# Designing a minibinder against a bacterial GIY-YIG domain-containing protein

The binder covers a mostly helical surface of a bacterial GIY-YIG domain-containing protein. Leucines, a methionine and a phenylalanine form a hydrophobic patch there, with a histidine beside them and charged side chains around the rim.

Target sequence: MTAMSMPSCDELSAIDDIYHSYNERRRSSRNVAGIRKDSDHHNVYVVYLRNPKKDGRAGYYVGMTGLSPERRFENHKNGVKAARVVKRCGERLVPKLYAHLNPMPYAKAKEMEVFLADSLRKRGYVVYGGH

Starting binder sequence: QEELKSMAQEMLMRLAIEINIYLEDPDAFRDPEEIAKLRSLVAGFEAIAPTGPVSEAMRRAVREAKRRLREAQ

This is the structural model for those sequences.
């Protein structure tokens, strides 16, 4: 066991909130059971954007692709089916935010794309994509 | 039993996302309210982790978060 403190009442409440949120989403998305049989060939990714709103602040782009994140980012930078903001402002991929998720079935990747974008927005970041 | 492990994995994946977002924010460790939120995320992860499975990437995220939290104390 680490030297980290044991959970407090507030920490246990946060766990309950996360657990209930997960269960509520699962009930609403009952159709995902069939997707477990699909091959895991989709990836989510996050791109760091330099000054996308021209106000000096950083942003992020969240996407999903059947390609590797690296290949998809290259396509963005080369203008191939590119999101304009990624072509203009995309500086680098941020693998720490998504590498543990990939690869996934298509339906799961769509869910994680939305969750990733929403999580970044809750932190106050400007986020493009995530649909 | 397998259903419980699948649910746990999903929850752990989502918790690791949020932990990693905190770790990428240089300002998060300056705000006591944000530090408290990160502690809650780590506690949530550790409560679920025995049900597993947990990837090495997830373990690294939690170890780094715990290290940062100790430094903020």
């Amino acid at each position: 066991m680490t030297a980290m403190s044991m959970p407090s009442c507030d920490e246990l409440s946060a766990i309950d909130d996360i657990y209930h949120s997960y269960n509520e989403r699962r009930r609403s998305s009952r159709n995902v059971a069939g997707i477990r049989k699909d091959s895991d060939h989709h990836n989510v990714y996050v791109v760091y954007l330099r000054n996308p709103k021209k106000d000096g602040r950083a942003g992020y782009y969240v996407g999903m692709t059947g390609l590797s994140p690296e290949r998809r980012f290259e396509n963005h930078k080369n203008g191939v089916k590119a999101a304009r903001v990624v072509k203009r402002c995309g500086e680098r991929l941020v693998p720490k935010l998504y590498a543990h998720l990939n690869p996934m079935p298509y339906a799961k990747a769509k869910e994680m794309e939305v969750f990733l974008a929403d999580s970044l927005r809750k932190r106050g970041y400007v986020v493009y994509g995530g649909h | 039993q397998e259903e419980l492990k699948s649910m746990a994995q999903e929850m752990l994946m989502r918790l690791a996302i949020e932990i990693n977002i905190y770790l990428e924010d240089p300002d998060a460790f300056r705000d006591p309210e944000e530090i408290a939120k990160l502690r809650s995320l780590v506690a949530g992860f550790e409560a679920i982790a025995p049900t597993g499975p947990v990837s090495e990437a997830m373990r690294r995220a939690v170890r780094e978060a715990k290290r940062r939290l100790r430094e903020a104390q």

All structures and outcomes here are computed predictions, not measurements.

The binder has 73 residues in three helices, so any higher residue number belongs to the target. Helix 1 lays M13, I17 and I21 along the patch, helix 2 brings E34 to target R123, and helix 3 sets A57 and M58 against target H100. Each mutant is made from, and compared with, the best design so far, called the template.

1. What happens with I17→Q/E24→N, both in helix 1? The result is a large predicted loss. Binder I17 rests on target L101, F115 and L116, while E24 only grazes V94, K96 and L97. The mutant cannot be placed on the target with confidence. A polar amide is probably a poor substitute for isoleucine among hydrophobic side chains, though the two substitutions are not tested apart. The starting design stays as the template.

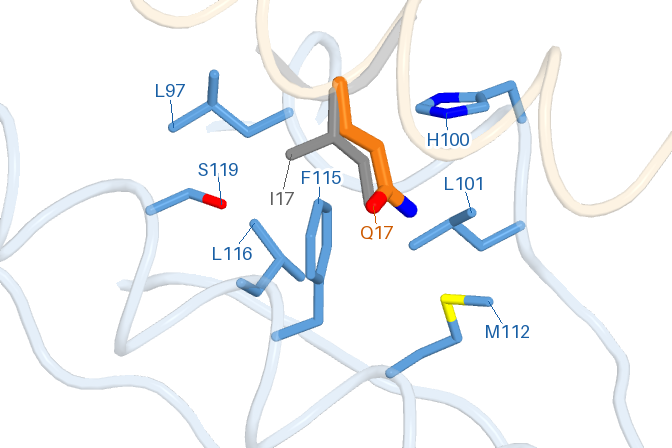
I17→Q is laid onto the template's pose, with the old side chain in gray, the new one in orange, and target residues including L101, F115 and L116 in blue. Dashes in these pictures mark polar contacts in a single prediction; the text counts only contacts that most of the models share.

2. How does M13→L/A57→L fare, with a new leucine in helix 1 and another in helix 3? It comes out far ahead in the prediction. Binder L13 keeps methionine's backbone hydrogen bond to target H100 and its contact with L101, and now also leans on H100 and M112. L57 touches target A99 as well as H100, while binder I21 loses contact with L97. The leucines seem to fill the space around the histidine more completely, although neither can be credited alone. This mutant becomes the template.

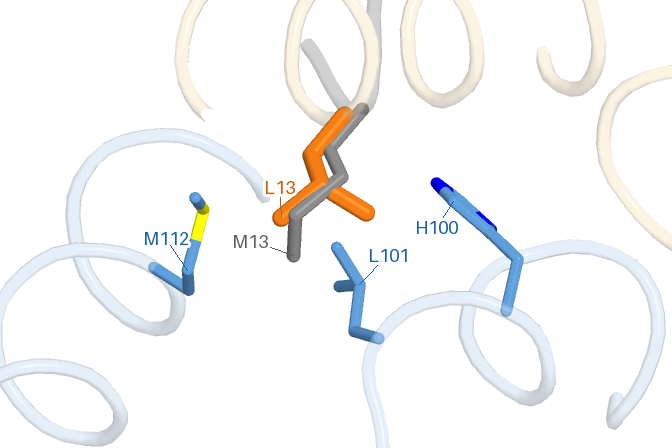
M13→L is shown beside target H100, L101 and M112.

3. Does R14→L/I21→W, in helix 1, help or hurt? Predicted affinity decreases sharply. In the template, R14 forms a salt bridge with target E111 and lies against M112 and F115, and I21 fits among S119, L120 and R123. No reliable complex emerges for the mutant. Leucine gives up the charge and tryptophan may be too bulky for its site, so either could be responsible. Neither is kept.

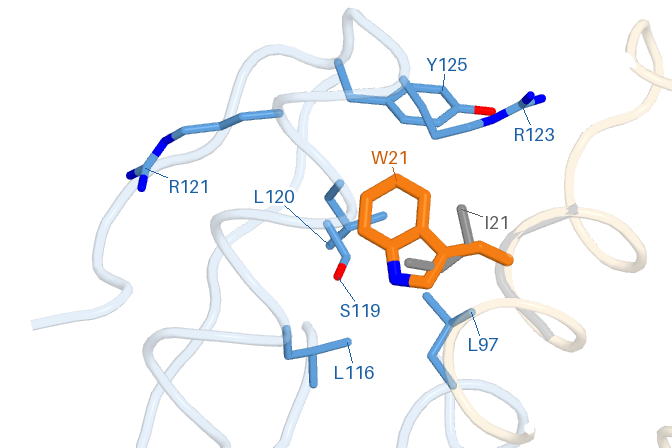
I21→W is overlaid on the template's pose near target S119, L120 and R123.

4. What comes of Q9→E/E24→D, also in helix 1? The mutant falls far behind in the prediction and is dropped. Binder Q9 has no lasting contact with the target, and E24 lies against target L97. The mutant's placement is too uncertain to show new contacts. The added negative charge or the shorter side chain might matter, but the old contacts do not explain so large an effect.

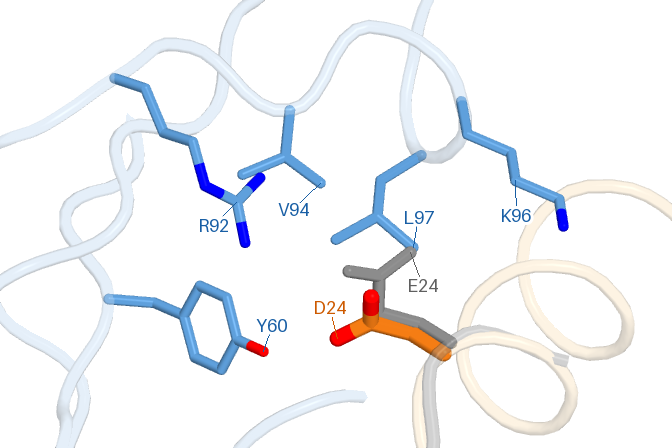
E24→D appears on the template's pose with target V94, K96 and L97.

5. Where does Y22→W/L57→F land, with larger side chains in helices 1 and 3? It comes out behind in the prediction. Binder W22 rests against target R123 as tyrosine does. F57 keeps H100 but loses A99, and binder L13 loses its hydrogen bond to H100 along with its packing against H100 and M112, although I21 regains L97. The phenyl ring may disturb the fit around the histidine. The template is unchanged.

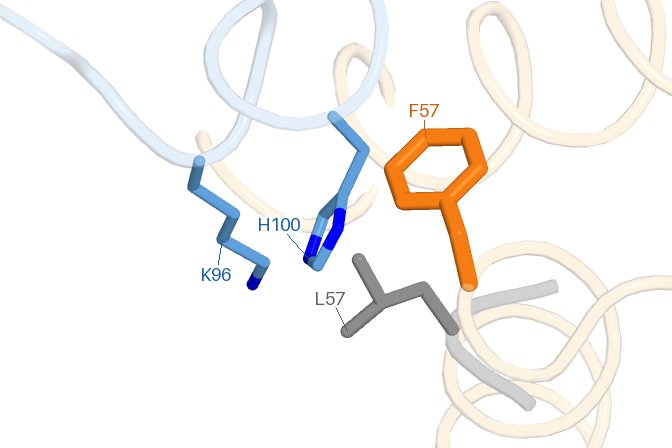
L57→F is drawn next to target K96 and H100.

6. What is the effect of R14→E/I17→M, a turn apart on helix 1? There is a large predicted loss. Binder E14 still touches target F115, but the salt bridge with E111 and the contact with M112 are gone. M17 keeps isoleucine's partners and adds L116 and a backbone hydrogen bond to H100. The binder shifts, however, taking its L13 off M112 and its E18 off F115. An acid placed near target E111 is a plausible cause, though methionine may contribute. Both are discarded.

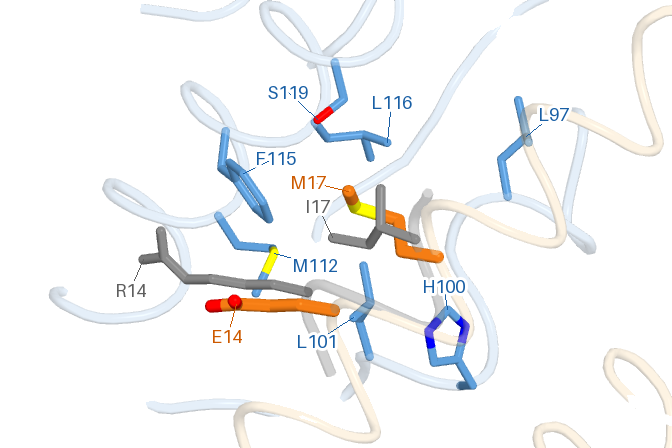
R14→E and I17→M are shown among target H100, L101, M112, F115 and L116.

7. How does R14→F/I21→A compare with the template? It finishes far behind in the prediction, with no dependable placement on the target. Phenylalanine cannot replace the salt bridge from binder R14 to target E111, and alanine is probably too short to fill the space I21 occupies by S119, L120 and R123. Their shares of the loss cannot be separated, and the template stands.

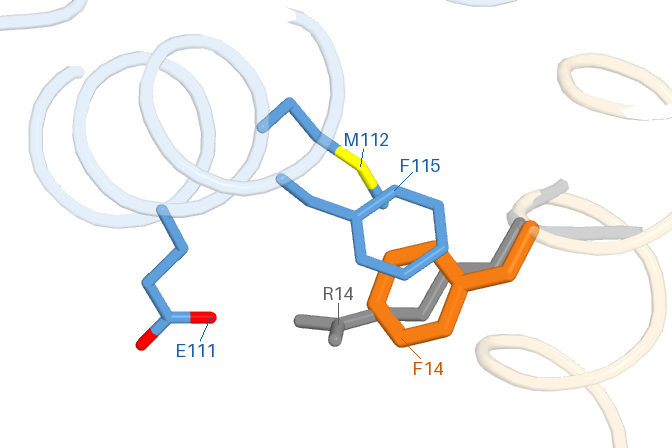
R14→F is laid onto the template's pose beside target E111, M112 and F115.

8. What about R14→K/P53→D, in helix 1 and a loop? Predicted affinity increases. Binder K14 lies against target M112 and F115 as arginine does, though it shows no salt bridge with E111 in this model. Position 53 makes no stable target contact before or after, so the contacts offer no clear reason for the gain. Unlike the leucine, glutamate and phenylalanine tried at position 14, lysine does preserve a positive charge on a long stem. Both substitutions enter the template.

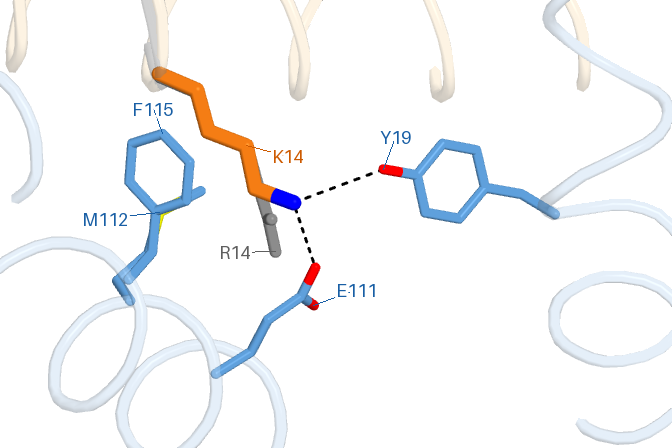
R14→K is seen with target Y19, E111, M112 and F115.

9. Which way does E18→M/E34→K go, in helices 1 and 2? It brings a predicted loss. Binder M18 touches target F115 just as glutamate does. At position 34, a salt bridge with target R123 gives way to a lysine that touches the arginine and brings like charges together, and the binder moves. Repulsion is a reasonable explanation, although the acid at position 18 is removed at the same time. Neither substitution is carried forward.

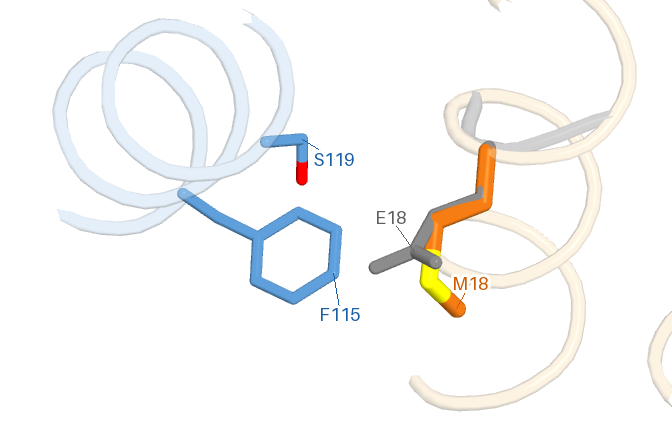
E18→M is shown near target F115 and S119.

10. What does A16→Y/N20→K do to helix 1's fit? Predicted affinity decreases greatly. The small binder A16 sits against target H100, while N20 hydrogen-bonds to the backbone of K96 and touches K96 and L97. The mutant yields no trustworthy complex. Tyrosine may crowd the histidine, and lysine may fail to reproduce the short amide's bond while bringing its charge near K96. The template is retained.

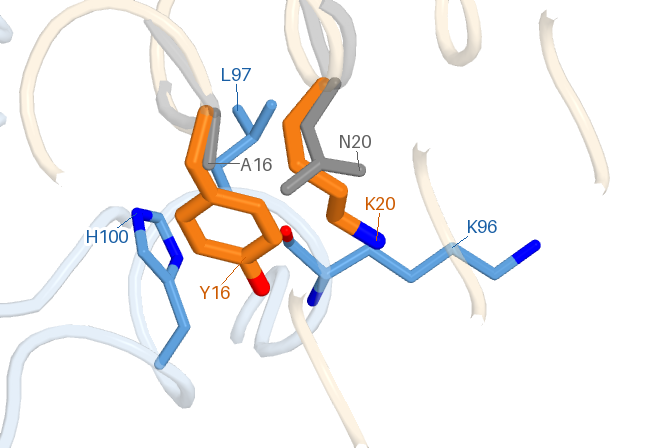
A16→Y and N20→K are placed on the template's pose by target K96, L97 and H100.

11. How does the helix 1 mutant E3→Q/L13→Q turn out? It ends up behind in the prediction and is set aside. Binder position 3 has no steady partner in either form. Q13 holds the backbone hydrogen bond to target H100 and still meets L101 and M112, but it no longer nestles against H100, and the binder shifts. This largely hydrophobic site probably suits leucine better than a polar amide.

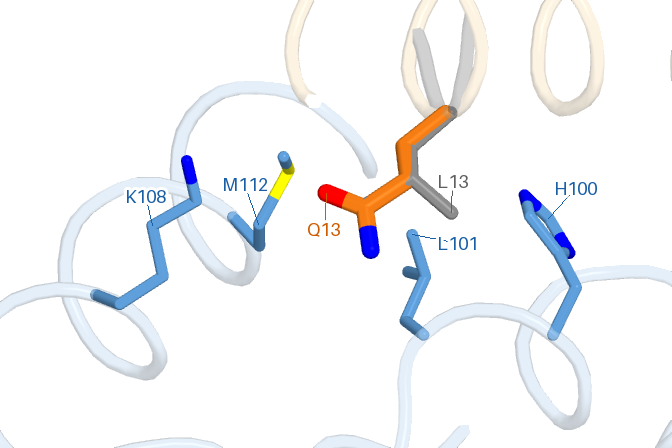
L13→Q is drawn with target H100, L101, K108 and M112.

12. What follows from E2→W/D25→V, at the start of helix 1 and in the loop after it? Predicted affinity decreases. Neither residue at binder position 2 engages the target consistently. D25 forms a salt bridge with target R123, whereas V25 only brushes R123 and Y125. The binder moves, and its Y22 loses a hydrogen bond to R123. Weaker polar pairing with this arginine is the likeliest cause, and the template stays as it is.

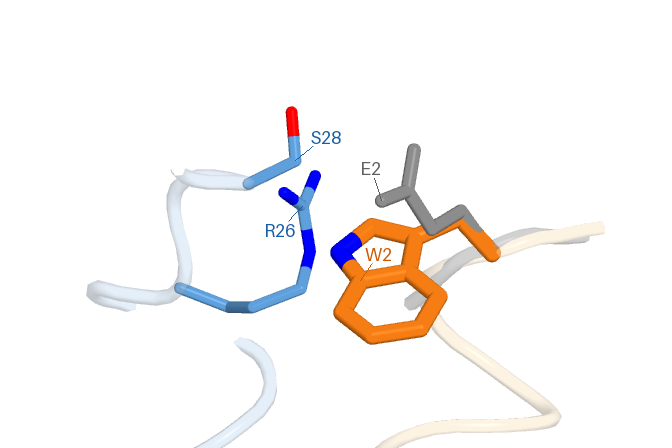
E2→W is shown with target R26 and S28.

13. How does E3→D/L57→F fare, in helices 1 and 3? The predicted loss is large, and the mutant is not kept. Binder D3, like E3, has no stable target contact. F57 again loses target A99, and L13 again loses its hydrogen bond to H100 and its packing with H100 and M112. The shifted binder does gain a salt bridge from E18 to K122. Seeing the same disruption as in mutant 5, with a different companion substitution, points toward phenylalanine as its source.

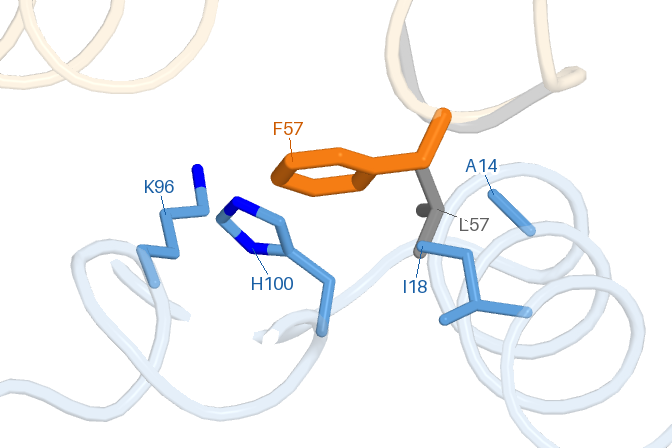
L57→F appears alongside target A14, I18, K96 and H100.

14. What happens with E10→T/E34→D, which shortens side chains in helices 1 and 2? The result is a predicted gain. Binder E10 forms a salt bridge with target K108 but also sits near the like charge of E111. Neutral T10 hydrogen-bonds to K108, presumably easing that repulsion, while D34 preserves the salt bridge with R123. As the binder resettles, K14 meets E111, E18 pairs with K122 and D25 hydrogen-bonds to Y125, at the cost of L13's packing against H100 and Y22's hydrogen bond to R123. Either substitution could drive the improvement, and both join the template.

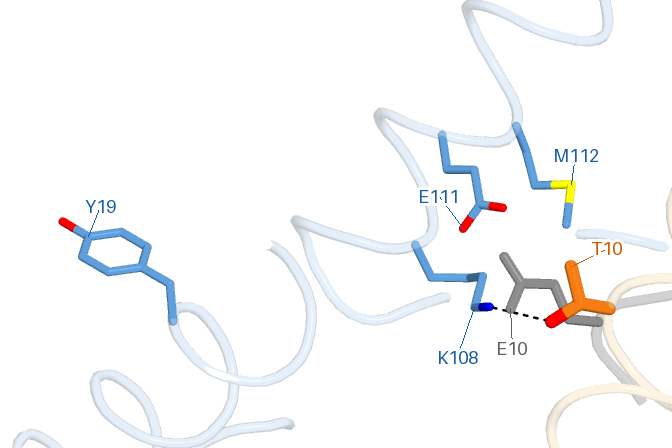
E10→T is shown beside target Y19, K108, E111 and M112.

15. Does K14→E/E18→M, in the middle of helix 1, help or hurt? It comes out far behind in the prediction. In the template, K14 forms a salt bridge with target E111 and lies along M112 and F115, while E18 touches F115, hydrogen-bonds to S119 and pairs with K122. Both replacements merely skim S119, and the displaced binder loses the contact between its M58 and H100. The pair appears to undo the charge matching on both sides of F115, and it is rejected.

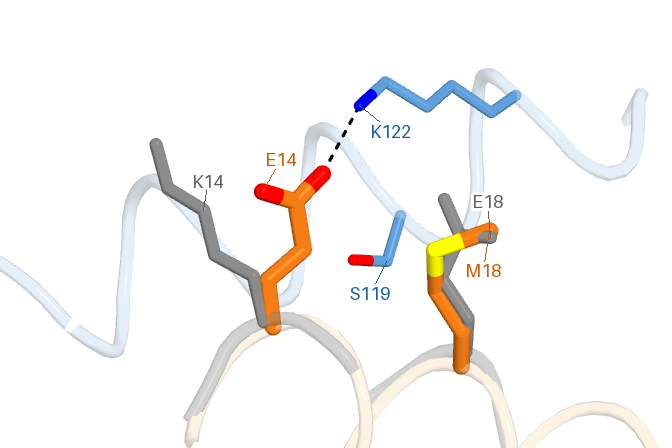
K14→E and E18→M are drawn near target S119 and K122.

16. Where does I17→M/N20→Q land, again in helix 1? Predicted affinity decreases steeply. Binder M17 still reaches target L101, F115 and L116, trading packing against H100 for a backbone hydrogen bond. Q20 touches K96 but lacks asparagine's bond to its backbone. The binder shifts, restoring L13's packing with H100 and breaking D25's bond to Y125. Glutamine may be too long for the backbone bond, and methionine also features in the loss of mutant 6, so both are suspect. The template holds.

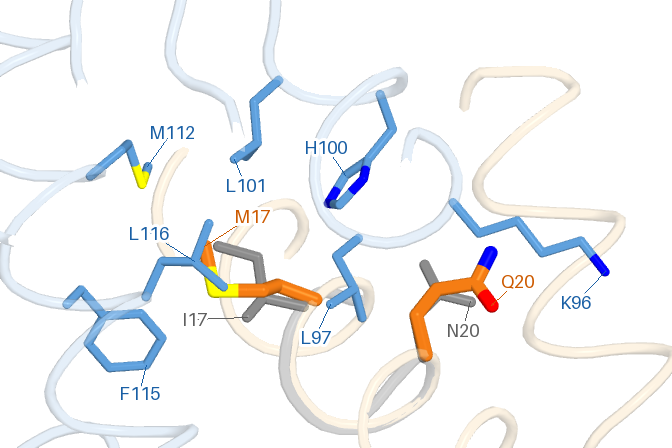
I17→M and N20→Q are seen among target K96, H100, L101, F115 and L116.

17. What comes of E18→F/Y22→E, toward the end of helix 1? It gives a large predicted loss, and no convincing placement is found. Phenylalanine cannot make binder E18's polar bonds to target S119 and K122, and glutamate removes the ring that Y22 rests against R123. An acid near that arginine might look attractive, but any benefit seems too small to offset what is lost. Neither substitution is adopted.

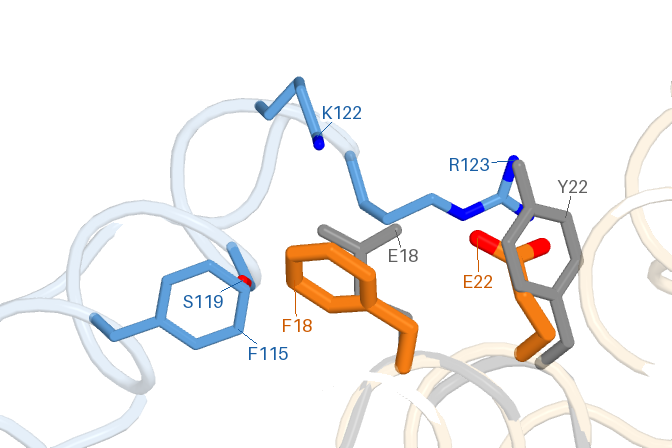
E18→F and Y22→E are overlaid on the template's pose with target F115, S119, K122 and R123.

The best design overall is mutant 14, which carries E10→T/M13→L/R14→K/E34→D/P53→D/A57→L. It comes out far ahead of the starting design in the prediction, and its interface is modelled with confidence.

Final binder sequence: QEELKSMAQTMLLKLAIEINIYLEDPDAFRDPEDIAKLRSLVAGFEAIAPTGDVSELMRRAVREAKRRLREAQ

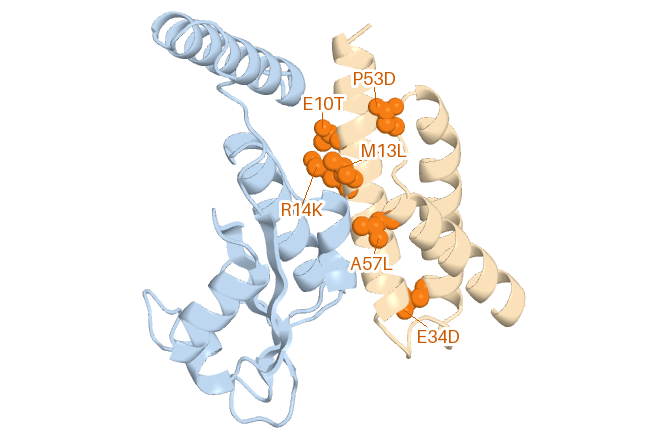
The whole final complex shows the target in pale blue and the binder in pale orange, with side chains that differ from the start as orange spheres.

Against this target, the predictions favor a helix with a stripe of medium-sized, branched hydrophobic side chains. Binder L13, I17 and I21 cover target L101, M112, F115, L116 and L120. A small A16 joins L57 and M58 around target H100, and N20 bonds to the backbone of K96.

At the rim, they favor polar groups matched to their neighbors: a neutral hydrogen-bonding residue at binder position 10 for target K108, lysine at 14 near E111, and glutamate at 18 for S119 and K122. Target R123 is best served by acids at binder positions 25 and 34, with Y22 alongside.

Because substitutions come in pairs, advice on any single position is an inference. With that caution, the predictions favor keeping polar amides out of binder positions 13 and 17, avoiding bulky rings at 16, 21 and 57, and not removing or reversing the charges at 14, 18, 25 and 34. Shape appears to matter as well as chemistry, since even the conservative pairing of methionine at 17 and glutamine at 20 brings a large predicted loss.